# Reading a Binder's Interface on an α/β Hydrolase Domain

The target is an AB hydrolase-1 domain-containing protein from an unclassified Mesotoga, and the sequence used here may be only one domain of it. The binder is a small protein of two helices and a short sheet.

Target: MKNSVLAVIALLSTSLFAQDVPELYSAPVKKVQVGEIEMAYKVFGKGSPLLMIAGYGSPLESWDPYVVSALSKEFTVIVFDNRGIGRSTTSNATPSIELFAKGAADLVRTIGFEKVSVMG

Starting binder: MIEELKKVLVEILEEREKKKGNKDLFFIFADFSDDGKEVEIKASYAKDGKVFVEKVNFKFKSDKGDDVLKLLIYYFFKYFYIFIFYFKK

In silico complex, binder last:
Amino acid sequence: MKNSVLAVIALLSTSLFAQDVPELYSAPVKKVQVGEIEMAYKVFGKGSPLLMIAGYGSPLESWDPYVVSALSKEFTVIVFDNRGIGRSTTSNATPSIELFAKGAADLVRTIGFEKVSVMG
Amino acid sequence: MIEELKKVLVEILEEREKKKGNKDLFFIFADFSDDGKEVEIKASYAKDGKVFVEKVNFKFKSDKGDDVLKLLIYYFFKYFYIFIFYFKK
Repeated sequence: MKNSVLAVIALLSTSLFAQDVPELYSAPVKKVQVGEIEMAYKVFGKGSPLLMIAGYGSPLESWDPYVVSALSKEFTVIVFDNRGIGRSTTSNATPSIELFAKGAADLVRTIGFEKVSVMG
Repeated sequence: MIEELKKVLVEILEEREKKKGNKDLFFIFADFSDDGKEVEIKASYAKDGKVFVEKVNFKFKSDKGDDVLKLLIYYFFKYFYIFIFYFKK
């Protein structure tokens, strides 16, 4: 669909002219208490909420800013540091997929979203 | 919403392939089916100069009182490991 390509091209042109830091880097870091830990996140963009889960051991800044910028045109992007990563704290709990999923779900709810799509 | 996400991700992957950089880039995304009883997990990736979108349907029972958001994210993590293992080889 050519409309999506045109929107991406227009966005890239604006970024080049403004010499702007990508929104992934320039958006403010926010923190919120999630159970026993404090989780760091960023929220930006416009549209339906999209939770972006980075690879293991990767902080939220590890995403490709071009990818994040393209998505933020169509979605409200949520990026975060998982427990023990980047600016987020950790606890004595034994790591597990269930623990990481609960933390991410609690984060999403705490910052005000009931439903999100997920990608990684 | 999931169809728009798919379109954007495929376009990104196709642009990356044109630049002669097969960087083992892939995206995994998950959402509930229209009836809310299945998780759809899809992977978009580039291989041999072509973009592929594979669909993996996972059925689960969503009982009354289940935390469906937590379940969605849980199954996303579970299948993320499977795709990473597959593509590391």

The target's site combines an exposed strand, V118 to G120, with greasy ground on either side. On one side lie V67, A70 and L71; on the other lie I97, A101 and A105. Charged residues such as D64, E74, E98 and R109 surround these patches. The binder lays its strand 1 beside the target's strand and sets a helix on each side.

Each structure and each verdict below is computed, a model's opinion of the interface rather than a laboratory measurement. The starting binder is the first "current lead"; a variant replaces it only if it is predicted to do better.

## The paired strand

Problem: We are deciding which designs to keep. Should the variant with F27→N and A30→M, both on the binder's strand 1, bind the target worse than the current lead?

Solution: Yes, it is predicted to be worse, and the lead stays. In the lead, F27 rests against the target's V67 and M119, while the backbone of A30 hydrogen-bonds with the backbone of V118. In the variant, neither new residue is placed with confidence. Asparagine is polar and smaller than phenylalanine, so it probably suits V67 and M119 poorly. The two changes came together, so the blame cannot be divided.

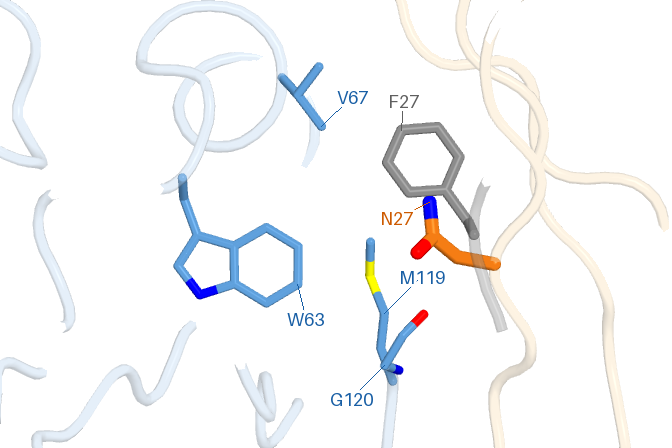
Close-up of F27→N, with the old side chain gray, the new one orange and target residues W63, V67, M119 and G120 blue. Only one of the repeated predictions is pictured each time, with dashes for its possible hydrogen bonds; the discussion ignores those that don't recur across predictions.

## Helix 1's first turn and the middle of helix 2

Problem: Could you say whether E4→K, I28→V, F76→I and F80→M, taken together, are favourable for binding? Position 4 opens helix 1, 28 is on strand 1, and 76 and 80 are on helix 2.

Solution: Yes, favourable by prediction, and this variant becomes the current lead. E4 made only slight contact with F75. K4 now forms a salt bridge with the target's E74, hydrogen-bonds to its backbone and lies against F75. V28 keeps the backbone hydrogen bond with G120. I76 gives up M119 and G120 but keeps I53 and V118, while M80 gains I53 and G120. Opposite charges at K4 and E74 plausibly help, though four changes share the credit.

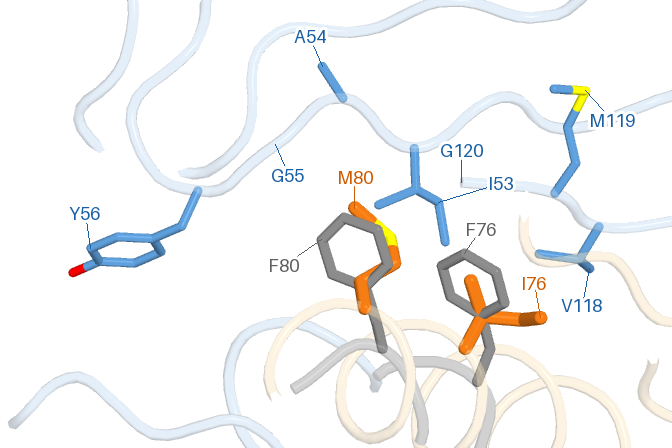
Close-up of F76→I and F80→M beside target residues I53, A54, G55, Y56, V118, M119 and G120.

Problem: Classify the variant with K4→E and I76→F as affinity-enhancing, affinity-reducing or neutral. Both changes restore residues from the starting binder.

Solution: Affinity-reducing, by prediction; the lead keeps K4 and I76. E4 still touches E74 but loses the salt bridge and hydrogen bond. F76 regains M119 and G120, yet L5 loses L50, L9 loses M119 and I73 loses V118. Two acids side by side, E4 and E74, would be expected to repel. Whether that outweighs the change at 76 is not separable here.

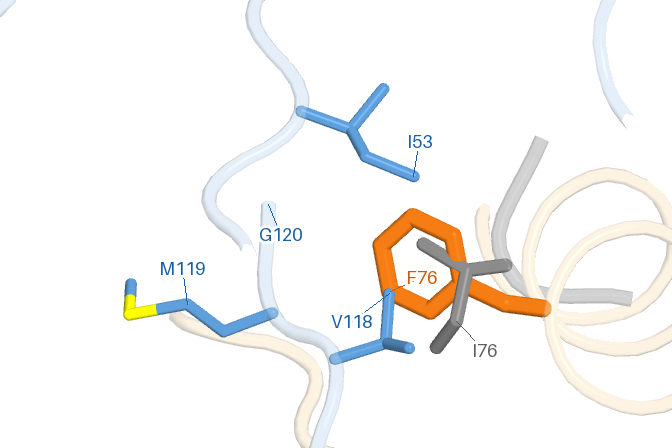
Close-up of I76→F with target residues I53, V118, M119 and G120.

## Helix 1's greasy face

Problem: Is the binder improved by L5→G, L9→E, I12→F and Y74→F? The first three lie along helix 1, the fourth on helix 2.

Solution: It appears not; binding is predicted to be far worse, and the lead stays. There, L5 sits against L50 and F75, L9 against L71 and M119, I12 against V67 and A70, and Y74 against I97 and E98. The model can no longer settle any of the four replacements at the interface. A likely contributor is E9, which would bring a negative charge to the greasy surface of L71 and M119. The other three changes may matter too.

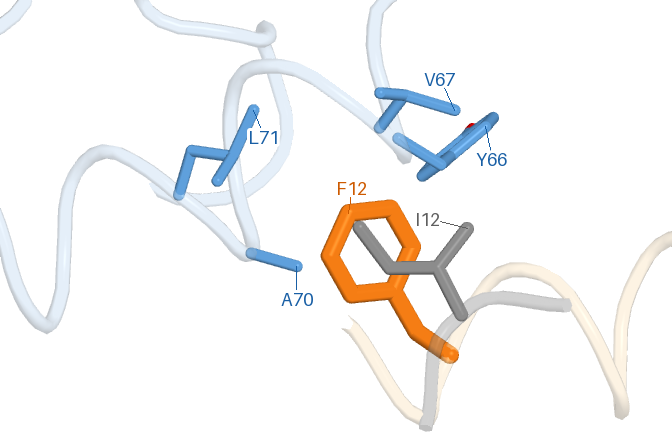
Close-up of I12→F, the variant laid onto the earlier design's pose, with target residues Y66, V67, A70 and L71.

Problem: Should I expect L9→K, on helix 1, with S33→R, in a loop, to boost binding?

Solution: No, expect a decline; the lead is unchanged. L9 covers L71 and M119, whereas S33 has no steady contact with the target. Neither K9 nor R33 receives a trustworthy position. Lysine's charge is probably a poor match for L71 and M119. That makes position 9 the likelier source of the loss, but R33 was not tested apart from it.

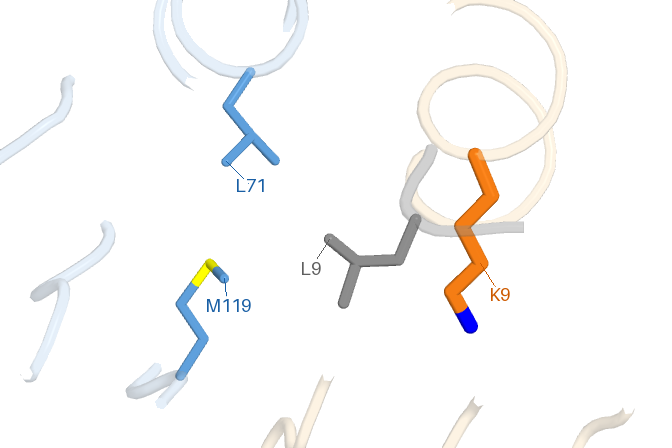
Close-up of L9→K with target residues L71 and M119.

Problem: True or false: relative to the current lead, I12→M, F29→L, A30→S and I76→M would favor binding. They touch helix 1, strand 1 and helix 2.

Solution: False; they are predicted to disfavor it strongly, and the lead stays. I12 meets V67 and A70, F29 meets M119, I76 meets I53 and V118, and A30 contributes its backbone hydrogen bond with V118. All four replacements lose a dependable placement. These are fairly mild swaps, and the contacts do not explain so large a drop or say which change matters most.

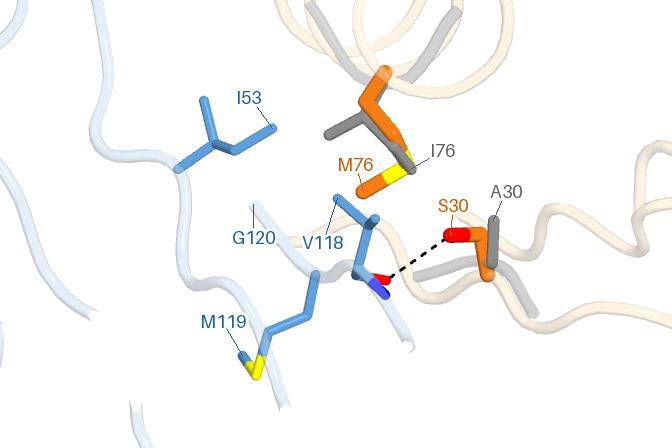
Close-up of I76→M and A30→S with target residues I53, V118, M119 and G120.

Problem: Should the variant with L5→P and R16→K on helix 1, and L69→F and K78→R on helix 2, bind the target worse than the current lead?

Solution: Yes, far worse by prediction, so nothing is carried forward. L5 contacts L50 and F75, R16 forms a salt bridge with D64, L69 lies against A105, V108 and R109, and K78 only grazes I97. None of these contacts can be relied on in the variant. R16→K and K78→R both keep a positive charge, so lost charge is not the explanation. Proline offers less greasy bulk than leucine at position 5, a possible but unisolated cause.

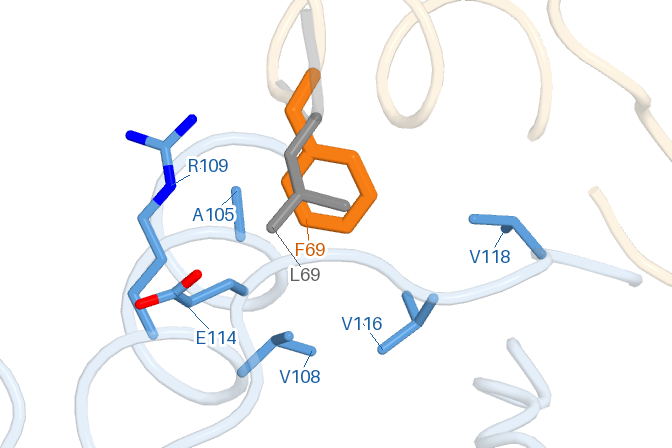
Close-up of L69→F with target residues A105, V108, R109, E114, V116 and V118.

## Strand 1, from end to end

Problem: Is the pair F27→D and F32→W, both on strand 1, a favourable change for binding the target?

Solution: No, unfavourable, with a large predicted loss; the lead keeps both phenylalanines. F27 covers V67 and M119, while F32 has only a slight contact with V116. Neither replacement is confidently positioned. An aspartate at 27 would set a negative charge against two greasy residues, which probably costs binding. W32 could also contribute.

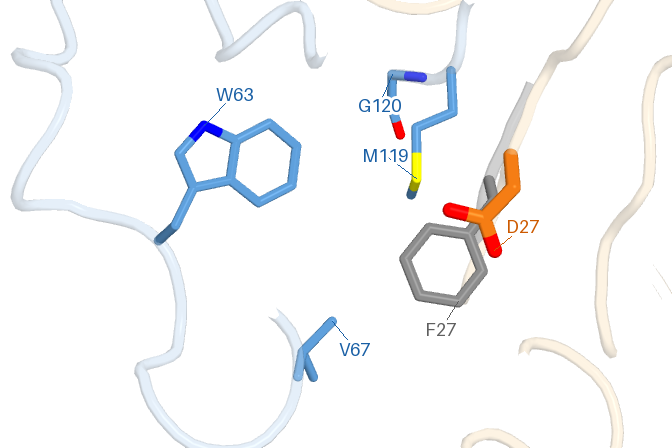
Close-up of F27→D with target residues W63, V67, M119 and G120.

Problem: Classify the variant with D31→Y and F32→E, at the far end of strand 1, as affinity-enhancing, affinity-reducing or neutral.

Solution: Affinity-reducing, by prediction, and the lead stays. In the lead, D31 has no lasting contact and F32 makes a slight one with V116. Y31 gains S117, but E32 touches nothing steadily. Elsewhere V8 gains A70, while L9 loses both L71 and M119 and M80 loses I53. The new contact at S117 probably does not repay those greasy losses. How the two changes cause them is not clear from the contacts.

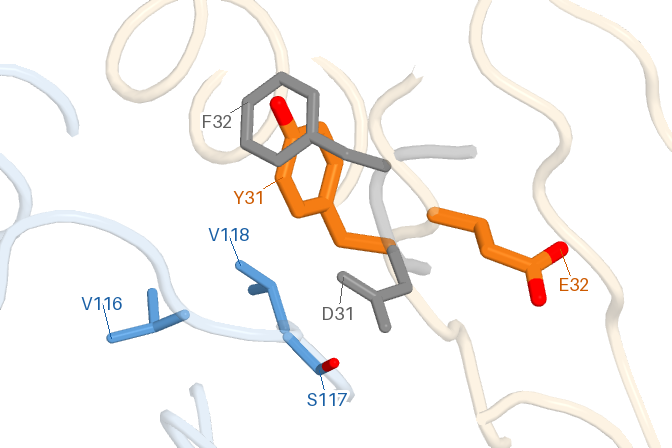
Close-up of D31→Y and F32→E, the old binder laid onto the new pose, with target residues V116, S117 and V118.

## Helix 2 and the I97 to A101 surface

Problem: Is this binder improved by A30→G, on strand 1, together with Y74→M, on helix 2?

Solution: It appears so; the variant is predicted to bind better and becomes the current lead. G30 preserves the backbone hydrogen bond with V118. M74 keeps Y74's contacts with I97 and E98 and adds A101. K78 also gains I97, although I76 loses I53 and D67 now sits near the target's D106, a like charge. Methionine's long, greasy side chain plausibly suits I97 and A101, but the share owed to G30 is unknown.

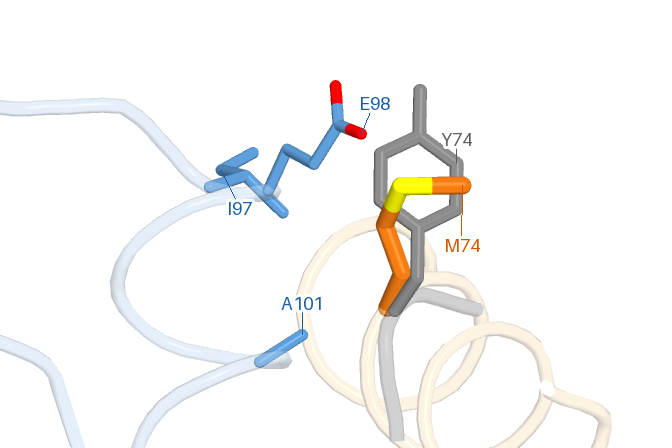
Close-up of Y74→M with target residues I97, E98 and A101.

Problem: Should I expect M1→L, G36→V, K70→Y and F77→Y to boost binding? The first two are in loops, the others on helix 2.

Solution: No, expect a steep decline; the lead stays. M1 touches S48, and G36 barely reaches K115. K70 forms a salt bridge with E98 and lies along A101 and K102, while F77 fills space beside I53, I97, F100 and A101. The model is unsure of all four new residues. Tyrosine at 70 cannot supply lysine's positive charge to E98, which may be part of the loss. No single change is shown to be responsible.

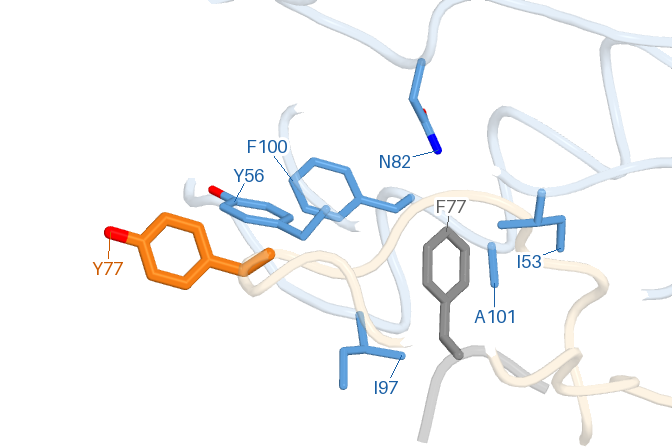
Close-up of F77→Y, the variant laid onto the earlier design's pose, with target residues I53, Y56, N82, I97, F100 and A101.

## Around M119 and the charged rim

Problem: True or false: relative to the current lead, F27→D on strand 1 and M80→F on helix 2 would favor binding.

Solution: False; the prediction is far worse binding, and the lead stays. F27 lies against V67 and M119, and M80 against I53 and G120; both replacements lose a reliable position. The aspartate's charge again seems out of place beside V67 and M119. D27 has now appeared with two different partners, each time with a large predicted loss. That strengthens the suspicion without isolating it.

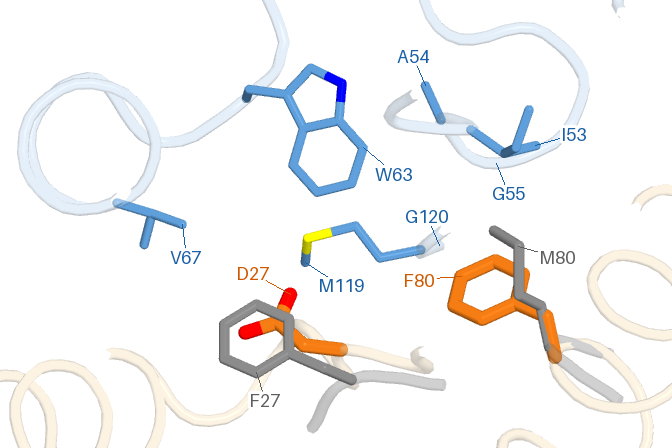
Close-up of F27→D and M80→F with target residues I53, A54, G55, W63, V67, M119 and G120.

Problem: Should the variant with R16→K, on helix 1, and D67→V, in the loop before helix 2, bind worse than the current lead?

Solution: Yes, far worse by prediction, and neither change is kept. R16 pairs with the target's D64, and D67 pairs with R109 despite sitting near D106. Neither K16 nor V67 is placed securely. Lysine retains the positive charge, but valine cannot form a salt bridge with R109. The loss of D67 is therefore a reasonable suspect, though not a proven one.

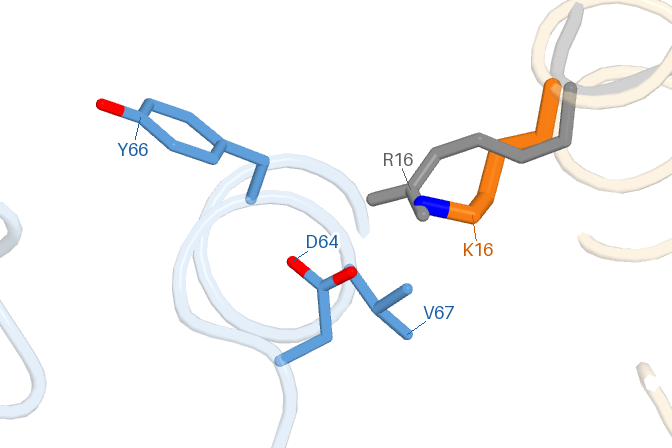
Close-up of R16→K, the variant laid onto the earlier design's pose, with target residues D64, Y66 and V67.

## Aromatic residues across the interface

Problem: Are R16→F, F27→Y, K42→F and F77→Y together favourable for binding the target? They lie on helix 1, strand 1, strand 2 and helix 2.

Solution: Yes, favourable by prediction, and the variant becomes the current lead. F16 trades the salt bridge with D64 for contact with D64, Y66 and V67. Y27 keeps M119 but loses V67. Y77 retains all of F77's neighbors and adds a hydrogen bond to N82, while position 42 has no steady contact before or after. E15 gains Y66, and K4 loses its salt bridge with E74. Tyrosine at 77 plausibly helps by keeping the aromatic ring and adding a polar group, but the credit is shared.

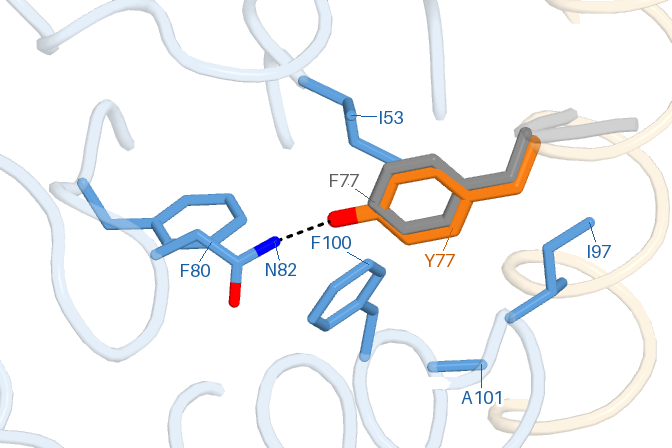
Close-up of F77→Y with target residues I53, F80, N82, I97, F100 and A101.

Problem: Classify the variant with I73→Y and K78→Y, both on helix 2, as affinity-enhancing, affinity-reducing or neutral.

Solution: Affinity-reducing, with a large predicted loss; the lead stays. I73 nestles among L51, A101, A104, A105 and V118, but Y73 keeps only A101. K78 contacts I97, and Y78 has no steady partner. F32 also loses K115, L69 loses V108 and K70 loses K102. Tyrosine is bulkier than isoleucine and probably fits poorly in this close-set region. The change at 78 may add to the damage.

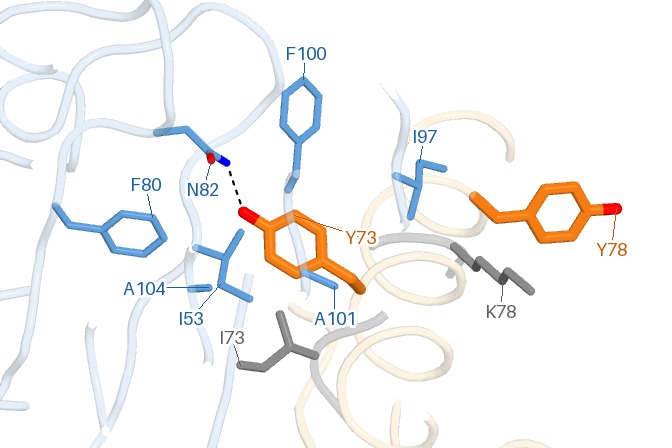
Close-up of I73→Y and K78→Y with target residues I53, F80, N82, I97, F100, A101 and A104.

## Helix 1 against L71, E74 and F75

Problem: Is this binder improved by V8→I, on helix 1, and I84→K, near the end of helix 2?

Solution: It appears so; better binding is predicted, and the variant becomes the current lead. V8 touches L71 and E74; I8 keeps both and adds F75. Position 84 has no steady target contact in either version. Isoleucine's slightly larger greasy side chain may explain the added contact, but not necessarily the whole gain.

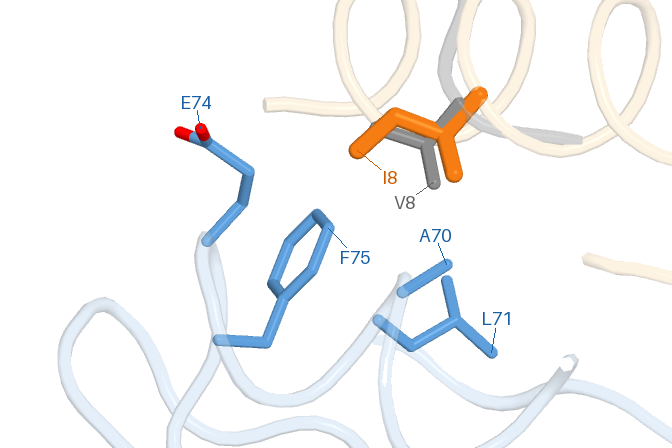
Close-up of V8→I with target residues A70, L71, E74 and F75.

Problem: Should I expect I8→V, with K88→N in the tail, to boost binding?

Solution: No, expect no real change; the lead keeps I8 and K88. V8 loses F75 but still meets L71 and E74, and position 88 has no steady contact either way. Valine and isoleucine are both greasy and similar in size, which fits a neutral prediction. It also leaves open how much of the previous gain came from I8 rather than K84.

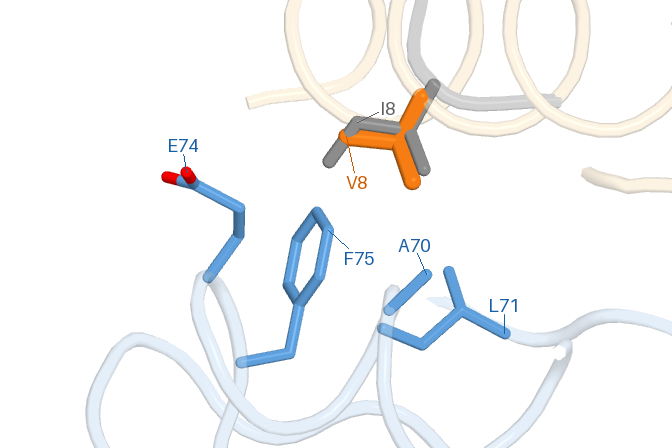
Close-up of I8→V with target residues A70, L71, E74 and F75.

## The assembled interface

The best design overall is the variant that introduced I8 and K84. It is predicted to bind far better than the starting binder, and its modelled interface is confident.

Final binder: MIEKLKKILVEILEEFEKKKGNKDLFYVFGDFSDDGKEVEIFASYAKDGKVFVEKVNFKFKSDKGDDVLKLLIMYIYKYMYIFKFYFKK

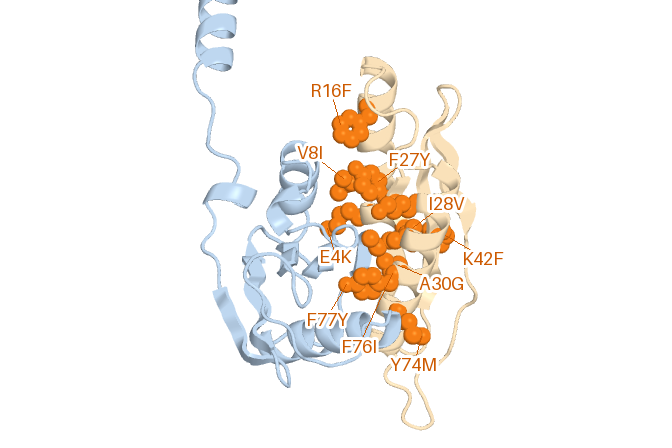
The whole final complex, with the target pale blue, the binder pale orange and the side chains that differ from the start shown as orange spheres.

## What this target wants from a binder

The predictions favor a greasy face on helix 1. L5, L9 and I12 cover L50, L71, F75, M119, V67 and A70, and valine or isoleucine serves at 8. A charge at 9 is best avoided: both variants carrying one lose, though always with other changes. Lysine at 4 suits E74. Position 16 works as arginine or phenylalanine in successive leads.

On strand 1, the predictions favor an aromatic residue at 27, where phenylalanine and tyrosine both appear in leads. Asparagine and aspartate there occur only in losing variants. Alanine or glycine at 30 preserves the backbone pairing with V118; methionine and serine appear only in losing combinations.

On helix 2, keep I73 among the alanines and avoid tyrosine there. An aromatic at 77 suits I53, F100 and A101, and tyrosine can also reach N82. Methionine fits at 74 and 80, and leucine at 69. At the rim, D67 toward R109 and K70 toward E98 look worth keeping, although no variant tests either alone.

The broad advice is to match greasy with greasy, pair opposite charges at the edges, and protect the strand's backbone bonds. Where changes came together, these remain leanings rather than rules.